# Substitutions in a minibinder for a bacterial tautomerase

The binder covers a surface of a bacterial tautomerase where the first β-strand runs beside an α-helix. The strand offers backbone hydrogen bonds, while the helix carries both nonpolar and charged side chains. All structures and binding outcomes described here are computed rather than measured.

Target sequence: MPIINVKLAKGRTSEQKQQFVKAVTKEAVRMLNVKEEWVTVIFDEYERENWASNGQLHSIKFGDGFGKQGVE

Starting binder, 78 residues: SDYTINVDVFEAGGKEYASLIAYRPDGSLKAARIIRAKDGEPASPLYNDLDPNQTYTVERGFDEETEEAYISVEPDDQ

This is the structural model for those sequences.
Amino acid sequence: MPIINVKLAKGRTSEQKQQFVKAVTKEAVRMLNVKEEWVTVIFDEYERENWASNGQLHSIKFGDGFGKQGVE
Amino acid sequence: SDYTINVDVFEAGGKEYASLIAYRPDGSLKAARIIRAKDGEPASPLYNDLDPNQTYTVERGFDEETEEAYISVEPDDQ
């Protein structure tokens, strides 16, 4: 059974994660020709201080006191 | 063994995307697509059923004209 591990920064609501899970599961079904019920999606969420890109921590890149806002 | 899907969430052009890259158990590339992370709408074509005997270079970028992330799947020289 395929297991999809999604690593992302904290800040998404449960509703946003549910919508993302549906989308990722649909793509897995399409890519792998598997039944939707065989697909497991696991989120690993990280504080912005534990996540970096382009050589910079997201806690620094987005500033002090930054909370998740309007992630598209 | 089973298929593996790597999901990478990234930001480009002020939007958040997810690249989904699927591998066969032997490590060969099966499929690739980019979706928007917010609503799951496709941002790229679906590359699927790629040749199991071929290696590929996979690159992602942002197209200023379409204002969308893209993924490029090119066979390596053999």

Target residues are labelled as such; all others belong to the binder. Initially, I5 and V7 lie against target I4, while A18, L20, A31 and I35 face the helix. E16 forms a salt bridge with target R12, and R33 with target E27. Each variant is made from the best design so far, called the reference.

## N to S at position 48

Under this substitution, predicted binding is better. The loop residue N48 hydrogen-bonds to the backbone of target R30 and touches target M31, whereas serine makes no lasting contact. Elsewhere, Y3 gains backbone hydrogen bonding with target I3, and I5 with target I3 and N5, although E16, K30 and L46 lose contacts. Releasing the loop may let the binder's first strand pair with the target's. This variant becomes the reference.

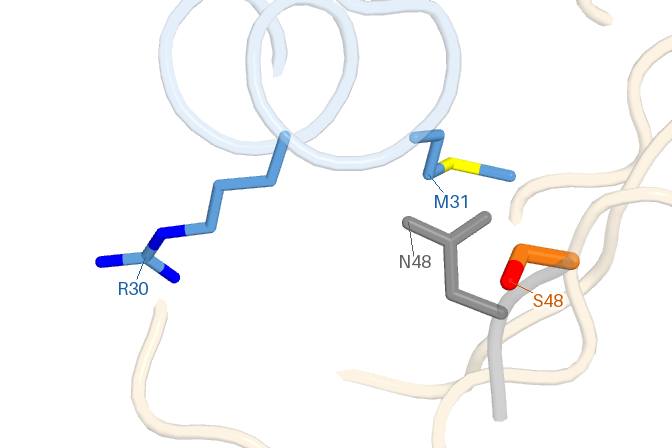
N to S at position 48 near target R30 and M31, with the old side chain gray, the new one orange and target residues blue. In every panel, a dashed line is a polar contact in that particular model; some don't hold up in repeat predictions, and the text doesn't count them.

## A to I at position 18, A to L at 31, I to V at 35

Judged against the reference, these substitutions greatly diminish predicted binding. In the reference, these strand residues all face the helix: A18 meets target F20, A31 meets target M31, and I35 meets target A23 and E27. The variant cannot be placed reliably on the target. Crowding is plausible, but no single substitution can be blamed, and none is kept.

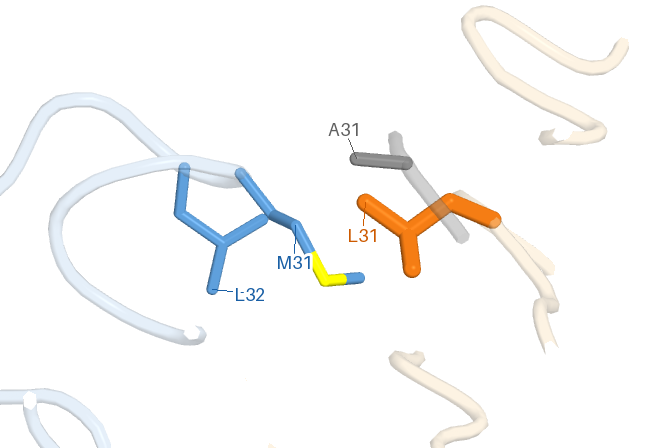
A to L at position 31, with target M31 and L32.

## I to S at position 5, R to N at 33, K to T at 38

This combination is expected to weaken binding sharply. I5 normally nestles among target I4, A28 and L32, R33 pairs with target E27, and the K38 backbone bonds to target Q19. No dependable bound structure emerges. Losing both a hydrophobic anchor and a salt bridge could explain the result, and the reference stands.

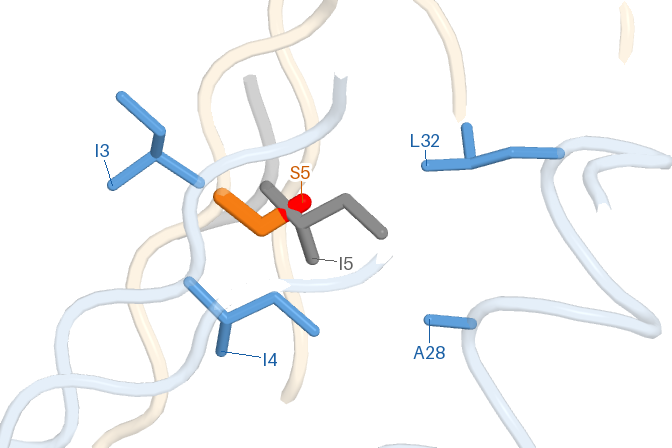
I to S at position 5, with target I3, I4, A28 and L32.

## V to I at position 7

With isoleucine here, modelled binding is worse. V7, in the first strand, touches target I4, V6 and F20 and pairs its backbone with target N5 and K7. Isoleucine trades target F20 for target V24 and loses that pairing, while Y3 loses its bond to target I3. The extra carbon seems to fit poorly between strand and helix, so valine stays.

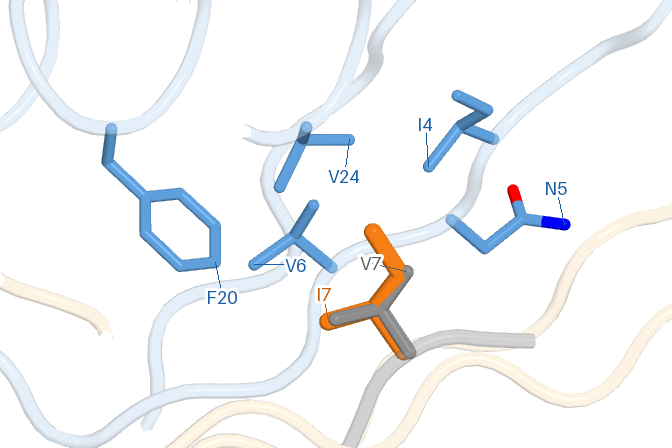
V to I at position 7, with target I4, N5, V6, F20 and V24.

## R to H at position 33

Relative to the reference, histidine diminishes predicted binding. From the third strand, R33 forms a salt bridge with target E27, despite the nearby positive charge of target R30. Histidine hydrogen-bonds to both and touches target M31, but the salt bridge disappears, as does the bond from K38 to target Q19. A shorter, mostly neutral side chain apparently cannot replace the charge pair. Arginine is retained.

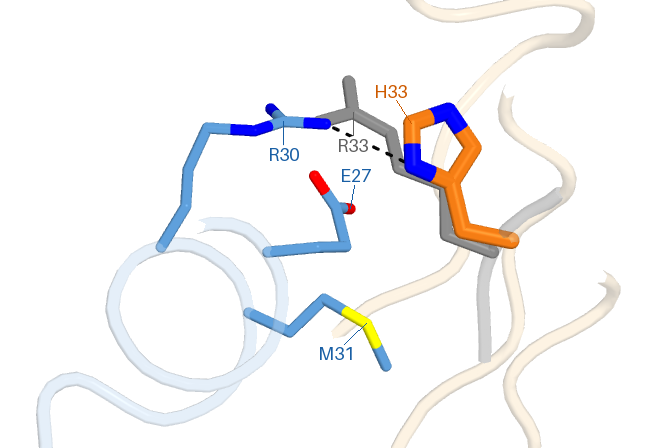
R to H at position 33, with target E27, R30 and M31.

## E to P at position 64

The expectation is that proline leaves binding about unchanged. Neither residue makes sustained contact with the target, and this loop appears to tolerate proline's restricted backbone. The reference keeps E64.

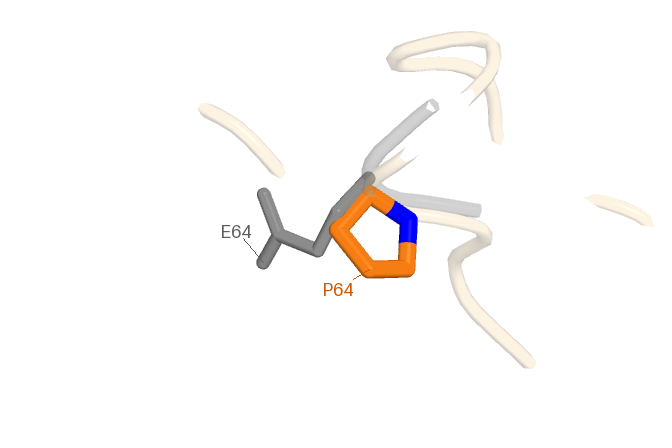
E to P at position 64, with no target residue close enough to draw.

## A to L at position 31, A to R at 32, I to V at 35

Under these substitutions, predicted binding is far worse. In the reference's third strand, A31 rests on target M31, A32 only grazes it, and I35 covers target A23 and E27. Larger residues at 31 and 32 may obstruct the helix, but without a trustworthy model of the complex this remains conjecture. The variant is set aside.

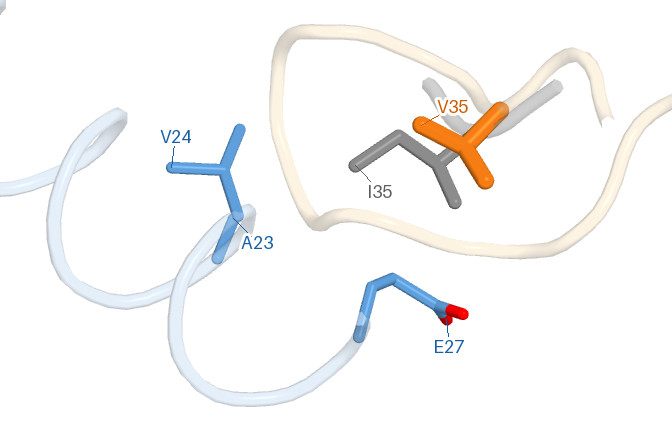
I to V at position 35, with target A23, V24 and E27.

## V to I at position 9, K to F at 38, L to Q at 46

Compared with the reference, this set reduces computed binding. I9 keeps valine's contact with target F20 and adds target V6. F38 lies against target R12, Q16 and F20, replacing the backbone bond to target Q19. Q46 gives up leucine's contact with target M31 and just brushes target E27.

The binder also shifts, separating D2 from target M1 and breaking the bond between Y3 and target I3. The added packing may not repay these losses, and the reference is unchanged.

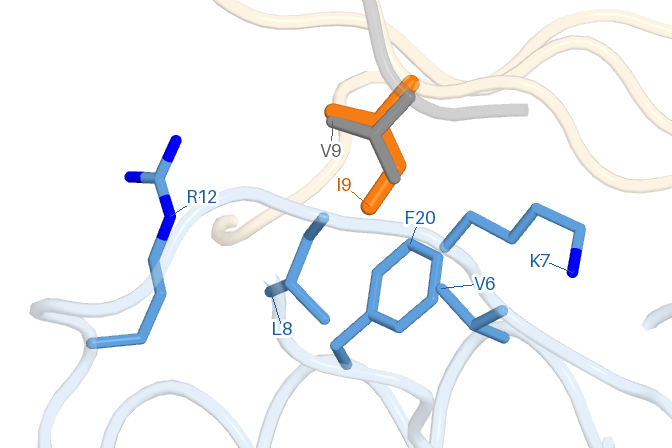
V to I at position 9, with target V6, K7, L8, R12 and F20.

## E to Y at position 16, R to I at 33, I to V at 35

These substitutions are predicted to weaken binding greatly. They remove the charges that pair with target R12 and E27 and shorten the side chain over target A23. The lost salt bridges are a reasonable explanation, although the variant's placement is too uncertain to confirm it. Nothing is carried forward.

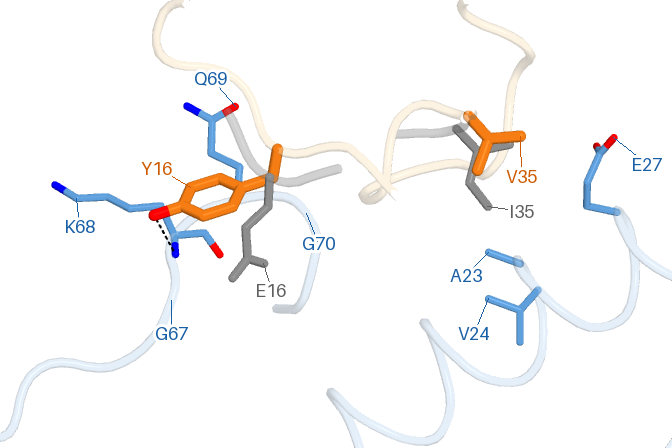
E to Y at position 16 and I to V at 35, with target A23, V24, E27 and G67 to G70.

## Y to N at position 3, A to F at 31, R to F at 33

With these substitutions, modelled binding is much worse. Asparagine removes the ring that lies on target L32, F31 adds bulk beside target M31, and F33 cannot form a salt bridge with target E27. Any of these could contribute, and no reliable complex is available to distinguish them. The reference stands.

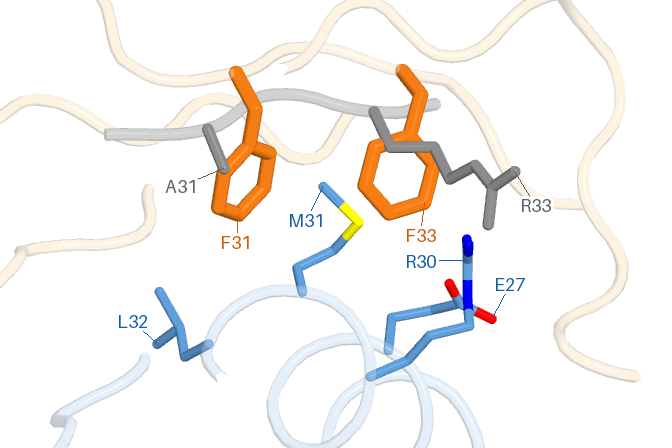
R to F at position 33 and A to F at 31, with target E27, R30, M31 and L32.

## Y to L at position 3, E to I at 16, A to Q at 37

Judged against the reference, this combination severely diminishes predicted binding. Beforehand, Y3 touches target L32, E16 pairs with target R12, and A37 sits against target F20. The new contacts cannot be assigned with confidence, but losing a charge pair and placing a larger polar group against an aromatic ring may both be costly. The variant is dropped.

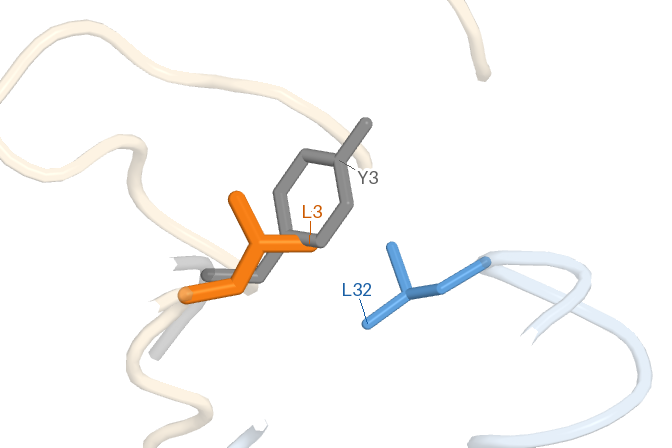
Y to L at position 3, with target L32.

## D to L at position 8, K to A at 38, E to P at 64

The prediction is that these substitutions strengthen binding. D8 has no stable partner, whereas leucine reaches target W51, whose ring suits a nonpolar neighbor. V9 also gains backbone pairing with target K7. In this model A38 lacks the bond to target Q19, R33 and I35 lose some helix packing, and P64 stays clear of the target.

Since proline alone made little difference, leucine is a plausible contributor, but its effect is not separated from that of A38. All three enter the new reference.

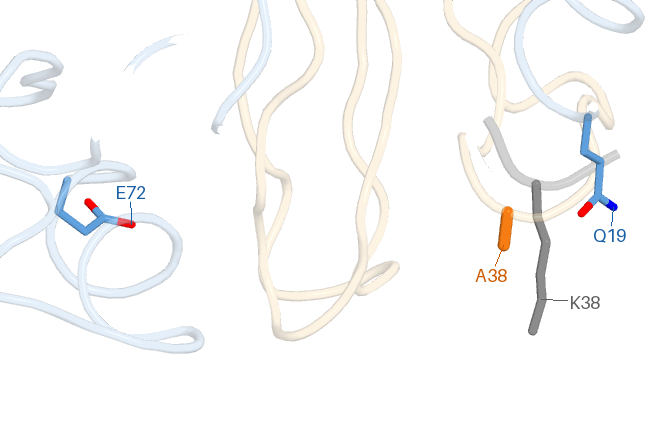
K to A at position 38, with target Q19 and E72.

## V to L at position 7

Under this substitution, computed binding is worse. Leucine preserves valine's packing and backbone bonds and adds target V24, while Y3 gains target V34. These contacts do not explain the decline. Together with the isoleucine result, it suggests that the site prefers valine's smaller size. V7 stays.

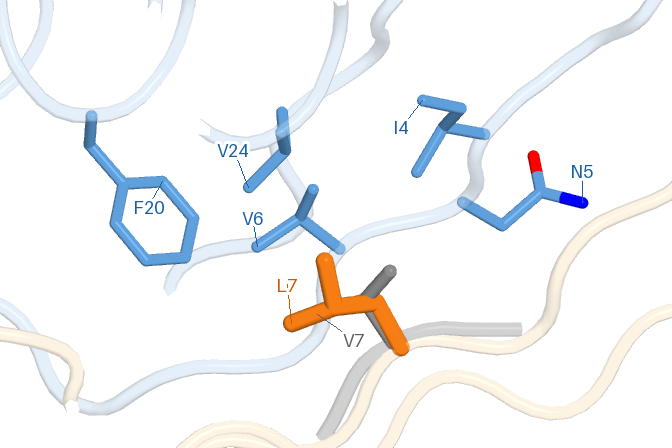
V to L at position 7, with target I4, N5, V6, F20 and V24.

## V to Y at position 7, L to V at 8, A to G at 22

Against the reference, these substitutions greatly reduce predicted binding. No well-defined complex results, so explanations are tentative. Tyrosine may overfill the space by target I4, V6 and F20, and valine may fall short of target W51. A22 only skims target M31 and L32, but glycine could loosen the binder's second strand. None is kept.

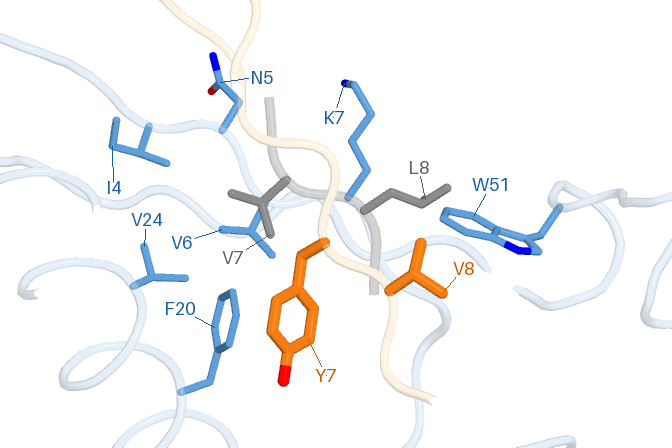
V to Y at position 7 and L to V at 8, with target I4, N5, V6, K7, F20, V24 and W51.

## A to M at position 18, I to L at 34, E to T at 74

This set is expected to strengthen binding. A18 touches only target F20, while the flexible, nonpolar methionine also reaches target V24. V7 exchanges target F20 for target V24, Y3 gains target V34, and A22 settles against target L32. Positions 34 and 74 have no persistent target contact before or after. Better filling by M18 is the simplest interpretation, although the other substitutions may act through the fold. This variant becomes the reference.

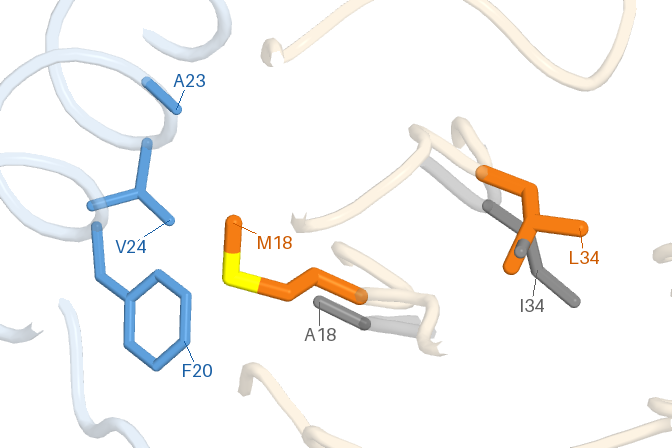
A to M at position 18 and I to L at 34, with target F20, A23 and V24.

## A to L at position 31

With leucine here, predicted binding is far worse. It keeps alanine's contact with target M31 and adds target L32, but packing is lost between I5 and target A28, R33 and target E27, and I35 and target A23. Leucine probably props the binder's sheet away from the helix, which may also have harmed the earlier variants with bulky residues here. Alanine is retained.

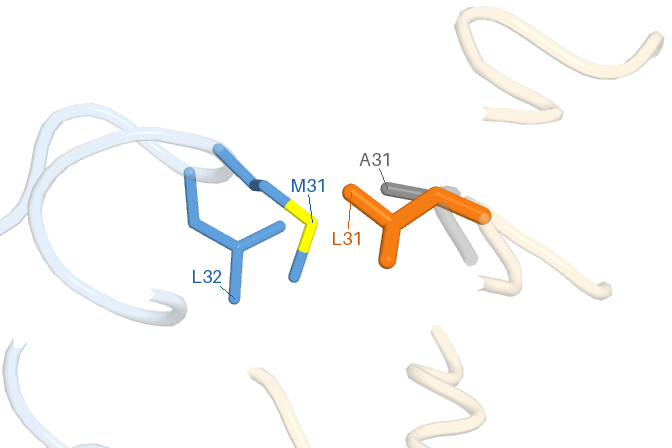
A to L at position 31, with target M31 and L32.

## The resulting design

The best design carries S48, L8, A38, P64, M18, L34 and T74, and is predicted to bind far better than the starting binder. Its interface is modelled with confidence.

Final sequence: SDYTINVLVFEAGGKEYMSLIAYRPDGSLKAARLIRAADGEPASPLYSDLDPNQTYTVERGFDPETEEAYISVTPDDQ

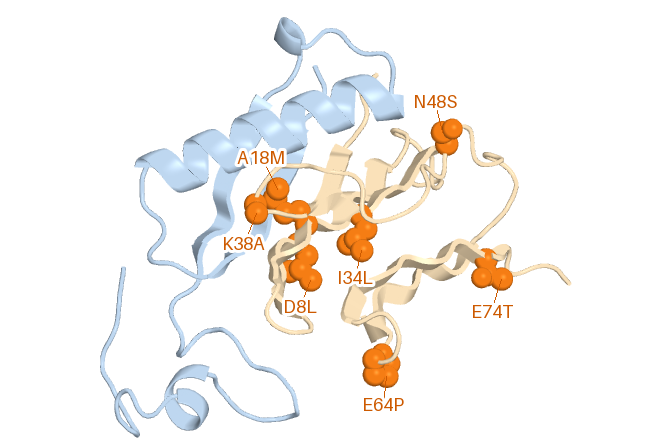
The final complex, with the target pale blue, the binder pale orange and side chains that differ from the start as orange spheres.

## What the target wants from a binder

The predictions favor a binder that extends the target's sheet, pairing the backbones of Y3, I5, V7 and V9 with target I3, N5 and K7. Nonpolar side chains accompany this pairing, with I5 against target I4, A28 and L32, and L8 against target W51. At position 7, valine is favored over both isoleucine and leucine.

Along the helix, the favored design places M18 on target F20 and V24, the nonpolar L20 and I35 alongside, and a small alanine at position 31 against target M31. It also keeps an acidic residue at 16 for target R12 and arginine at 33 for target E27, although only the latter is tested alone.

The predictions argue against enlarging positions 7 or 31, giving up the charge at 33, or adding local packing at the expense of strand pairing and close contact with the helix.